# A Nanobody Against a LuxR Family Transcriptional Regulator from Bacteroidota

Target, numbered sequentially: MNRIHPQDMPFFLKFEQHVTNFYNDLTVDRIGQYKVQYDLRIRKKDGNYSRMLIQYIIVNHQGHDLKHSFHLHTDITHIKSEGKPHLSVIGLNGLPSYYNIQESITCIASKSLFTTREREILKGIVEGKSSRQLACELFVSIHTINSHRKNILAKGNVKTPLELVRKAITEGWI

Starting nanobody, also numbered sequentially: QVQLVESGGGLVQPGRSLRLSCAASGYIIILSSSAWYRQAPGKQRELVASIFRFGFTLYADSVKGRFTISRDNGKNTVYLQMNSLKPEDTAVYYCNVNYGKYWGQGTQVTVSS

In silico complex, binder last:
Amino acid sequence: MNRIHPQDMPFFLKFEQHVTNFYNDLTVDRIGQYKVQYDLRIRKKDGNYSRMLIQYIIVNHQGHDLKHSFHLHTDITHIKSEGKPHLSVIGLNGLPSYYNIQESITCIASKSLFTTREREILKGIVEGKSSRQLACELFVSIHTINSHRKNILAKGNVKTPLELVRKAITEGWI
Amino acid sequence: QVQLVESGGGLVQPGRSLRLSCAASGYIIILSSSAWYRQAPGKQRELVASIFRFGFTLYADSVKGRFTISRDNGKNTVYLQMNSLKPEDTAVYYCNVNYGKYWGQGTQVTVSS
């Protein structure tokens, strides 16, 4: 574990800072509702590197004190041998998820690019909700949802909903 | 309100050991990395050791092999085991969590004959 690849060390340090900032902005009841995951190359005893997926959640077993975490480390070298580390924070129970967090300004960039209503609709699109479902949840017409979808595609500089979802995840817009 | 309370400092002879403790309240240390810094008179504060969520640790070259950082998440406490102490280890030692945001009051370590 102490043998992080030199090229991945800056990513690890940045990810740790992002996760810390993320947790610090949460109320205590929300901390246990997020799973953190990222990948790093770790040197094994034989001197070879393995790409390890690191996943953890902080668990509250006694109501108010968060004293435990669950960690899972998986060798994913055969799936992703190359490429830079990615950090994601996965929201549970309907909470938002943040994928491929590269910089602390990712959420800020999304706020400056999209309106509040557009971010709500974008989150729903990434979660796989239909225009009908979004119209119902947001108490607007399906025509209004489709208008926002067009604006979101234009602002995202993408041509298809699939490209939008991929870009939103990789850029951390949600 | 966040409080970090260091203990375990003192006057010791060269070659001896000390164990510093930092008990945190009002902040849950598992949410962040933890670190020990030190500041000798007339010098800038320097990082001594850091510990991260997975047990990954970083050490200053001057203490590598002699000092060990650890923590007990259940006790919300960070430790620094300092072995083979040298006069140049004389400094005020500070506990830090949350990347410089929260600091303890410091505990004096003096290594002298």
């Amino acid at each position: 574990m102490n043998r992080i690849h030199p090229q991945d060390m800056p990513f690890f340090l940045k990810f740790e800072q992002h996760v810390t900032n993320f947790y610090n902005d949460l109320t205590v009841d929300r901390i246990g509702q997020y799973k953190v995951q990222y990948d790093l190359r770790i040197r094994k005893k034989d001197g070879n590197y393995s790409r390890m997926l690191i996943q953890y959640i902080i668990v509250n077993h006694q109501g108010h004190d968060l004293k435990h975490s669950f960690h899972l480390h998986t060798d994913i070298t055969h799936i992703k041998s190359e490429g830079k580390p990615h950090l994601s924070v996965i929201g549970l129970n309907g909470l938002p998820s943040y994928y491929n967090i590269q910089e602390s300004i990712t959420c800020i960039a999304s706020k400056s690019l999209f309106t509040t209503r557009e971010r709500e609709i974008l989150k729903g699109i990434v979660e796989g909700k239909s225009s009908r479902q979004l119209a119902c949840e947001l108490f607007v017409s399906i025509h209004t949802i489709n208008s926002h979808r067009k604006n979101i595609l234009a602002k995202g500089n993408v041509k298809t909903p699939l490209e939008l979802v991929r870009k939103a995840i990789t850029e951390g817009w949600i | 309100q966040v409080q970090l309370v260091e203990s375990g400092g003192g006057l010791v002879q060269p070659g001896r050991s000390l164990r510093l403790s930092c008990a945190a309240s009002g902040y849950i240390i598992i949410l962040s990395s933890s670190a020990w810094y030190r500041q000798a008179p007339g010098k800038q504060r320097e990082l001594v050791a850091s510990i991260f969520r997975f047990g990954f640790t970083l050490y200053a070259d001057s203490v590598k092999g002699r000092f060990t950082i650890s923590r007990d998440n259940g006790k919300n406490t960070v430790y620094l085991q300092m072995n083979s102490l040298k006069p140049e280890d004389t400094a005020v030692y500070y506990c830090n969590v949350n990347y410089g945001k929260y600091w303890g009051q410091g505990t004096q370590v003096t290594v002298s004959s």

No measured affinity or experimental structure stands behind what follows; the poses, contacts and binding outcomes alike are computed predictions.

## 1. L31H and S32Q

Both substitutions fell in CDR1 of the binder. L31 had packed against the target's Y23 and I31, while S32 made only slight contact with T20. When the pair was introduced into the baseline, binding to the target was predicted to be far weaker, and the baseline was kept. The model could not place either new side chain reliably. Histidine is more polar than leucine, which may suit the surface of Y23 and I31 less well.

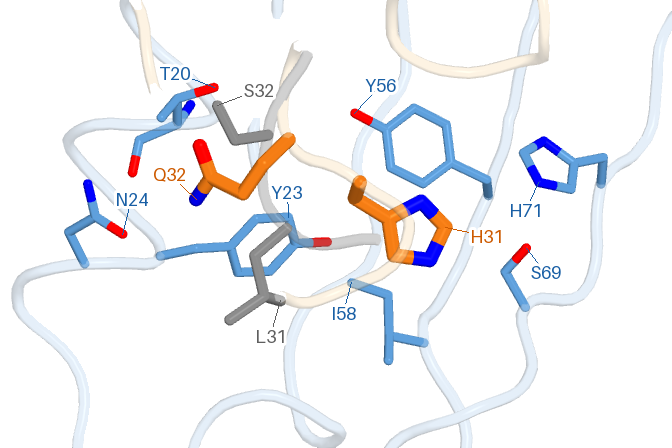
L31H and S32Q laid onto the earlier design's pose near target residues T20, Y23 and N24, with old side chains gray, new ones orange and the target's residues blue. Dashes in these pictures mark polar contacts in a single prediction; the text follows the consensus of the predictions, so the two can differ.

## 2. L31Y, G55N and F56H

L31 again lay against target residues Y23 and I31. In CDR2, G55 had no steady contact, and F56 packed against N2, I4, M9 and F12. Together, the three substitutions were predicted to compromise affinity for the target severely, so the baseline stood. No dependable contacts emerged. F56H put a more polar ring beside a largely hydrophobic patch, a plausible contributor, but the three changes cannot be separated.

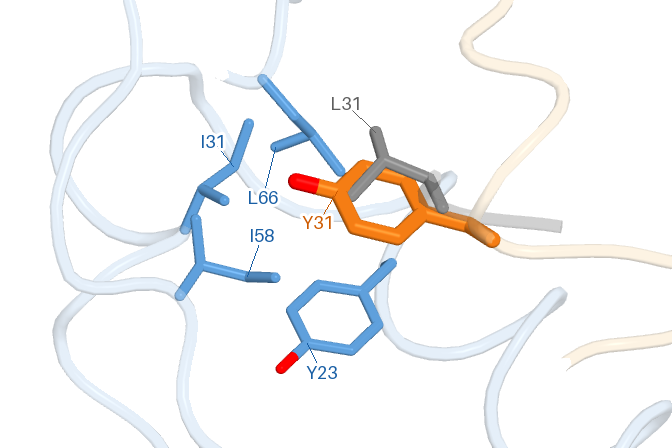
L31Y in CDR1, near target residues Y23, I31, I58 and L66.

## 3. F52Q

F52, in CDR2, packed against the target's F12, L13 and E16. This candidate replaced its aromatic ring with a polar amide. In silico, F52Q should lower affinity for the target by a wide margin; the baseline was retained. The predicted pose was too uncertain to show what Q52 touched. As the only substitution, it accounts for the whole change, and the likely reason is lost hydrophobic packing against F12 and L13.

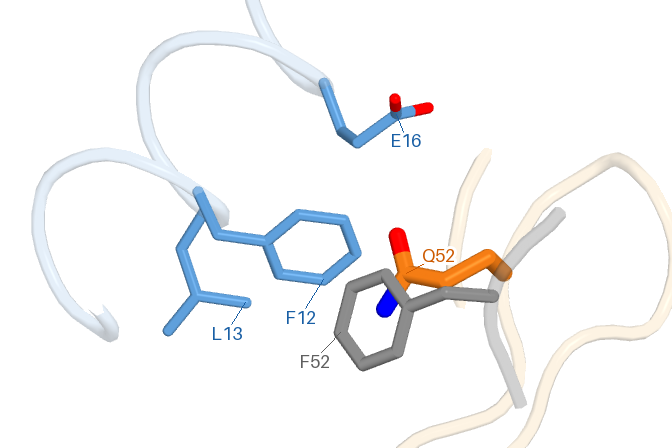
F52Q in CDR2, near target residues F12, L13 and E16.

## 4. S32R and F56W

S32 touched the target's T20 lightly, and F56 covered N2, I4, M9 and F12. The candidate gave CDR1 a positive charge and CDR2 a larger aromatic ring. When both were introduced into the baseline, binding to the target was predicted to be much weaker, and neither was carried forward. The contacts could not be resolved. Tryptophan's extra bulk may have been hard to accommodate, though S32R could equally be responsible.

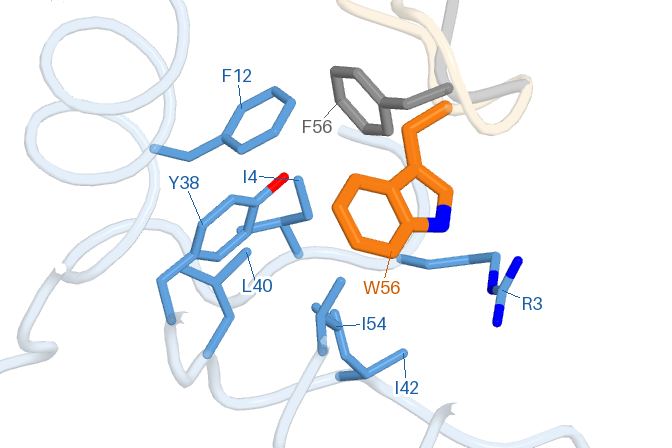
F56W in CDR2, near target residues I4, F12, Y38 and I54.

## 5. F56D, T57I and N98D

F56 packed on the target's N2, I4, M9 and F12; its neighbor T57 made slight contact with N2. In CDR3, N98 hydrogen-bonded to the target's N24. The three substitutions were together predicted to compromise affinity strongly, leaving the baseline in place. The model offered no trustworthy new contacts. Aspartate at position 56 would set a negative charge against hydrophobic I4, M9 and F12, a probable but unisolated cause.

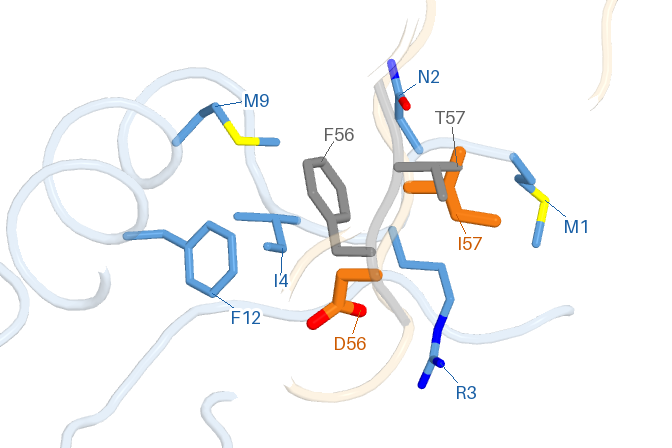
F56D and T57I in CDR2, near target residues N2, I4, M9 and F12.

## 6. L31V, R53Q and N98K

L31 packed on the target's Y23 and I31, and N98 hydrogen-bonded to N24. R53, in CDR2, formed a salt bridge with E16, hydrogen bonds to T20 and Y56, and packing against V19 and Y56. In silico, the combination should lower affinity for the target greatly; the baseline was unchanged. The new side chains had no reliable placement. Glutamine cannot supply arginine's charge to E16, which may explain part of the loss.

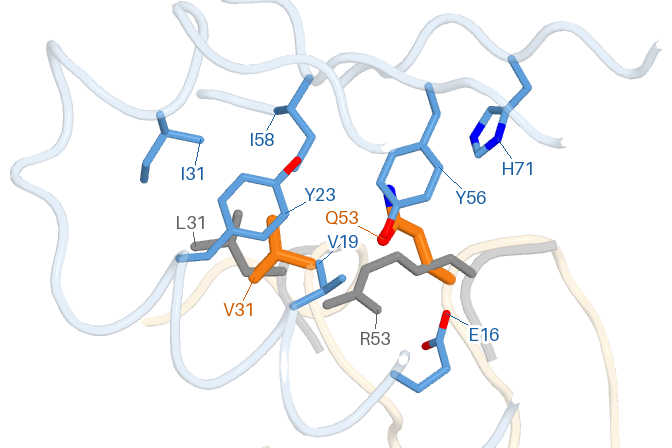
L31V and R53Q laid onto the earlier design's pose, near target residues E16, Y23, I31 and Y56.

## 7. S33P

S33, in CDR1, made only light contact with the target's T20. When S33P was introduced into the baseline, binding to the target was predicted to be improved, and P33 was carried forward. The proline lightly touched both E16 and T20. Elsewhere, R53 gained packing and a backbone hydrogen bond to E16, and the Y99 side chain gained a hydrogen bond to the backbone of Q17, while Y27 lost its hydrogen bond to N24. Proline's rigidity may have favored this loop arrangement.

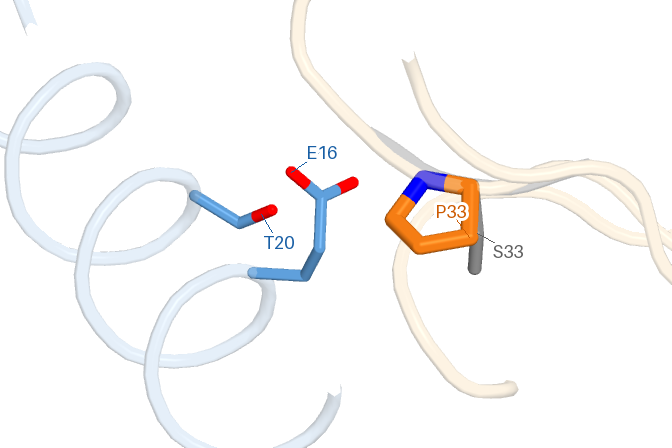
S33P in CDR1, with the old binder laid onto the new pose near target residues E16 and T20.

## 8. Y27A, R53Y and N98I

In the P33 baseline, Y27 in CDR1 lightly touched the target's T20 and N24. R53 held E16 by a salt bridge and a backbone hydrogen bond, and also engaged Y56; N98 hydrogen-bonded to N24. Together, the three substitutions were predicted to compromise affinity for the target heavily, and none was kept. No contacts could be assigned with confidence. Tyrosine at 53 lacks the positive charge that paired with E16, one likely factor among three changes.

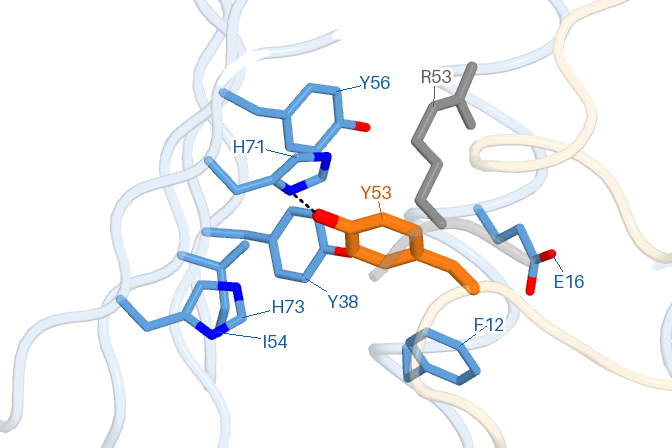
R53Y in CDR2, near target residues E16, Y38, I54 and Y56.

## 9. S32G

S32 packed against the target's T20 in the current baseline. Glycine removed its side chain. In silico, S32G should not alter affinity for the target appreciably, and the baseline kept its serine. G32 retained slight contact with T20, while neighboring I30 exchanged packing on S69 for packing on K67. The small serine side chain probably contributed little at this spot.

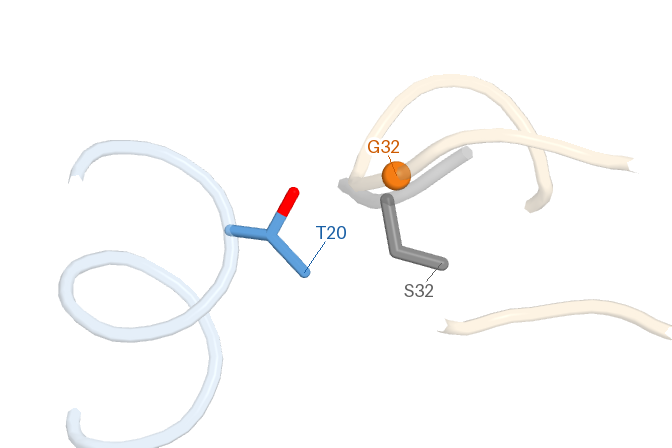
S32G in CDR1, near target residue T20.

## 10. F54Y

F54, in CDR2, packed against the target's Y38, I54 and H73. The substitution kept the aromatic ring and added a hydroxyl. When F54Y was introduced into the baseline, binding to the target was predicted to be far weaker, so F54 remained. The pose shifted: Y54 packed on F12 and I54, I30 lost H68 and S69, and R53 lost its backbone hydrogen bond to E16. The added polar group may have been poorly accommodated.

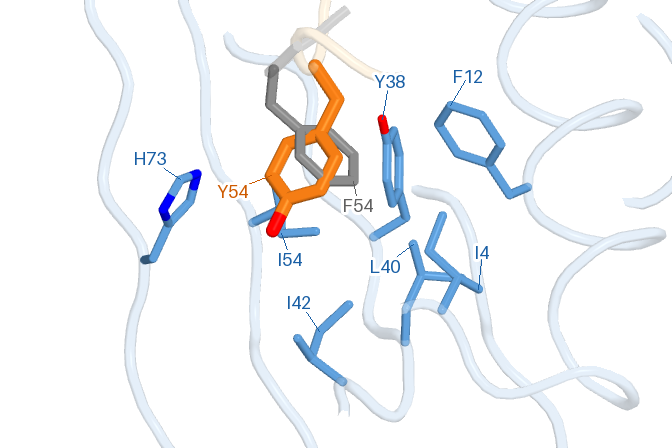
F54Y in CDR2, near target residues F12, Y38, I54 and H73.

## 11. T57S

T57, near the end of CDR2, made only slight contact with the target's N2. Serine shortened the side chain by a methyl group while keeping its hydroxyl. The T57S substitution was predicted to spare affinity for the target, with no meaningful difference, and the baseline was not changed. S57 had no steady target contact. The little that was lost suggests this position lies at the margin of the interface.

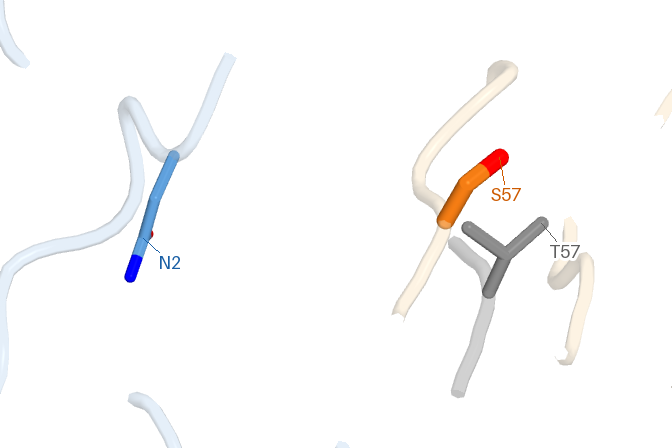
T57S in CDR2, near target residue N2.

## 12. I28P, N98G and Y99N

I28, in CDR1, packed on the target's L66. In CDR3, N98 hydrogen-bonded to N24, while Y99 packed on Q17 and T20 and hydrogen-bonded to the backbone of Q17. In silico, the trio should raise affinity for the target, and all three joined the baseline. P28 still packed on L66, and G98 lightly touched T20 and N24. N99 kept its predecessor's contacts and added a hydrogen bond to N21, consistent with its polar amide. Y27 regained its bond to N24, though R53 lost its backbone bond to E16. No single change can take the credit.

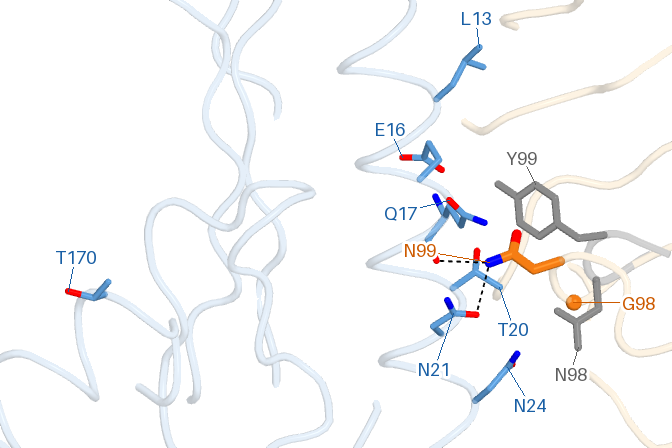
N98G and Y99N in CDR3, near target residues Q17, T20, N21 and N24.

## 13. Y27R, F52I and R53G

Y27 hydrogen-bonded to the target's N24, and F52 packed on F12, L13 and E16. R53 paired with E16 and both packed on and hydrogen-bonded to Y56. When all three substitutions were introduced into the baseline, binding to the target was predicted to be much weaker, and the baseline stood. The model gave no dependable contacts. Glycine removes arginine's entire side chain, including the charge facing E16, a likely though unisolated cause.

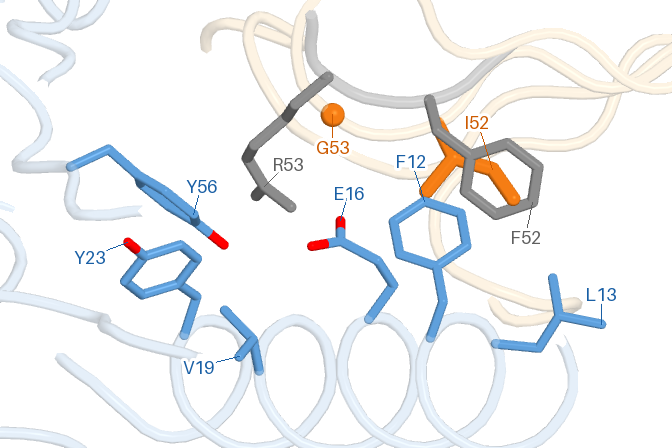
F52I and R53G laid onto the earlier design's pose, near target residues F12, L13, E16 and Y56.

## 14. L31M, R53G and N99Q

L31 now packed on the target's Y23, I31 and L66, and R53 again engaged E16 and Y56. N99 packed on Q17 and T20 and hydrogen-bonded to N21 and the backbone of Q17. Together, these substitutions were predicted to compromise affinity for the target severely, and the baseline was retained. The new contacts were unresolved. Losing the charge at 53 is again a reasonable suspect, but the effects of L31M and N99Q remain unknown.

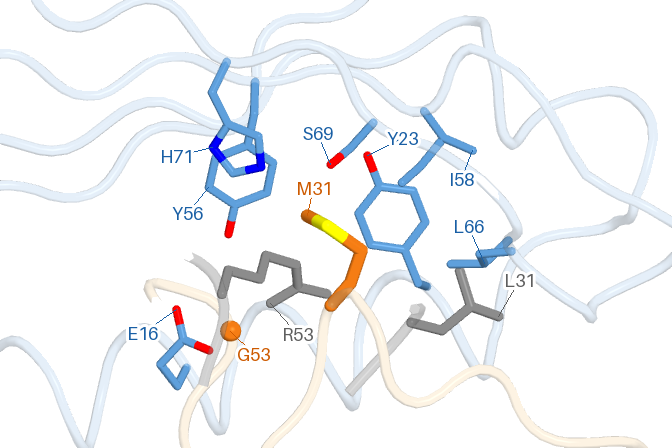
L31M and R53G near target residues E16, Y23, Y56 and L66.

## 15. S32G and F56V

S32 packed on the target's T20, and F56 on N2, I4 and F12. In silico, the pair should raise affinity for the target, and both substitutions were carried forward. G32 touched T20 lightly, while V56 packed on M9 and F12. L31 exchanged L66 for I58 and gained a backbone hydrogen bond to T20. Valine is smaller than phenylalanine yet still hydrophobic, which may suit this patch. S32G alone had made little difference on an earlier baseline, hinting at F56V without proving its role.

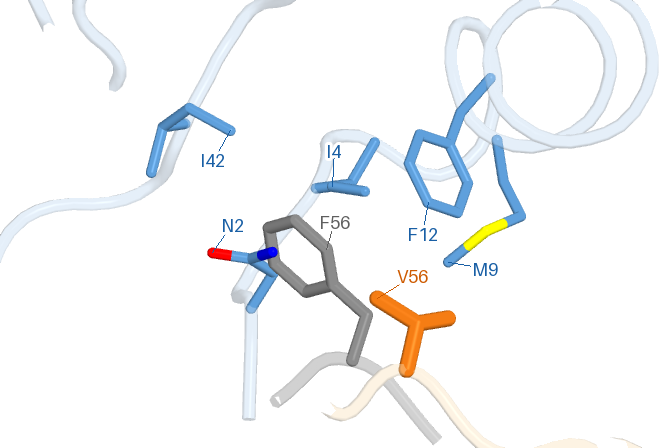
F56V in CDR2, near target residues N2, I4, M9 and F12.

## 16. R53L and G98N

R53 formed a salt bridge with the target's E16 and also engaged Y56; G98 made a backbone hydrogen bond to N24. When R53L and G98N were introduced into the baseline, binding to the target was predicted to be far weaker, and neither was kept. L53 packed on V19 and Y23 and made a backbone hydrogen bond to E16, but leucine cannot replace the lost charge pairing. N98 touched T20 and N24 only lightly, and Y27 lost its bond to N24. The two effects cannot be separated.

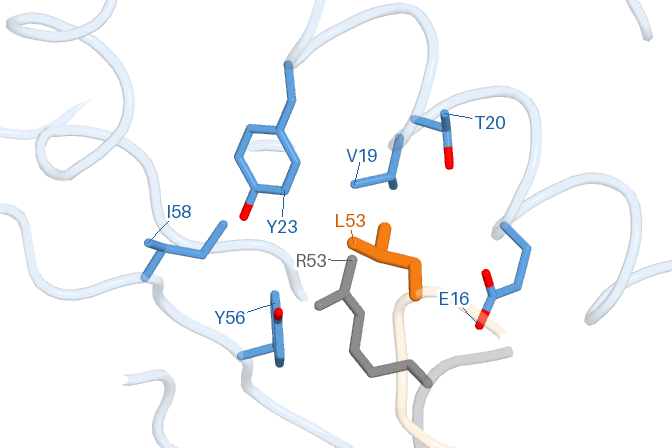
R53L in CDR2, near target residues E16, V19, Y23 and Y56.

## 17. I30G, G32T and V56A

I30, in CDR1, packed on the target's I58, L66, K67 and H68. G32 lightly touched T20, and V56 packed on M9 and F12. The three substitutions were together predicted to compromise affinity for the target greatly, leaving the baseline intact. No reliable contacts were found for the replacements. I30G and V56A both remove hydrophobic surface, a likely reason for the loss, although their shares are unknown.

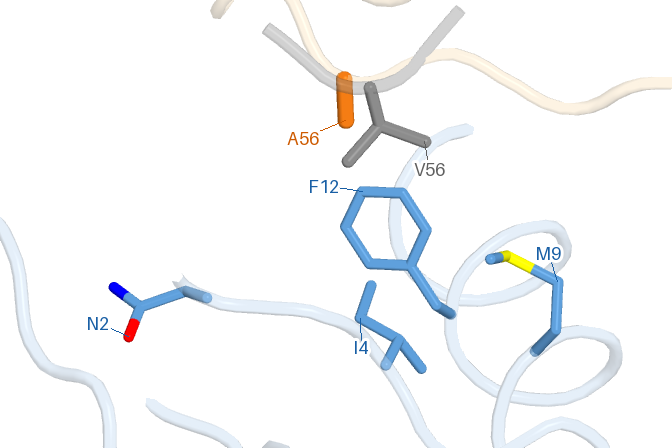
V56A in CDR2, near target residues N2, I4, M9 and F12.

## The final design

The best design was the candidate from trial 15, carrying I28P, S32G, S33P, F56V, N98G and Y99N. It was predicted to bind far better than the starting nanobody.

Final nanobody: QVQLVESGGGLVQPGRSLRLSCAASGYPIILGPSAWYRQAPGKQRELVASIFRFGVTLYADSVKGRFTISRDNGKNTVYLQMNSLKPEDTAVYYCNVGNGKYWGQGTQVTVSS

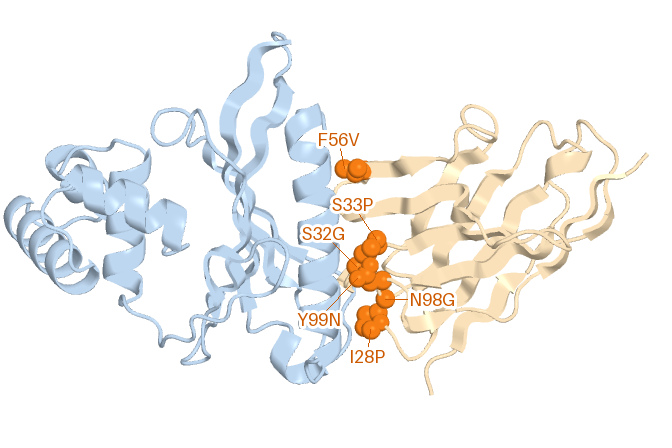
The whole final complex, with the target pale blue, the binder pale orange and the side chains that differ from the start shown as orange spheres.

## What this target wants from a binder

The predictions favor a hydrophobic CDR2 built around one positive charge. F52 should stay aromatic, facing F12 and L13: glutamine alone was costly, and isoleucine failed in company. F54 should remain phenylalanine, since even tyrosine was costly. Position 56 appears to favor a compact hydrophobic side chain such as valine against M9 and F12; histidine, tryptophan, aspartate and alanine all appeared in losing combinations.

Arginine at 53 is best kept for E16 and Y56. Every replacement sacrificed its charge and lost, though always alongside other changes. In CDR1, the predictions favor keeping Y27 near N24, I30 near I58 and L66, and L31 near Y23 and I31, with the same caution about combined changes. P33 has support on its own; P28 was favored only as part of a group.

In CDR3, glycine at 98 and asparagine at 99 are favored together, with N99 reaching Q17, T20 and N21. Positions 32 and 57 tolerated small side chains or none, so they offer little leverage. Above all, the predictions advise against placing polar groups in the CDR2 hydrophobic contacts or removing the charge that faces E16.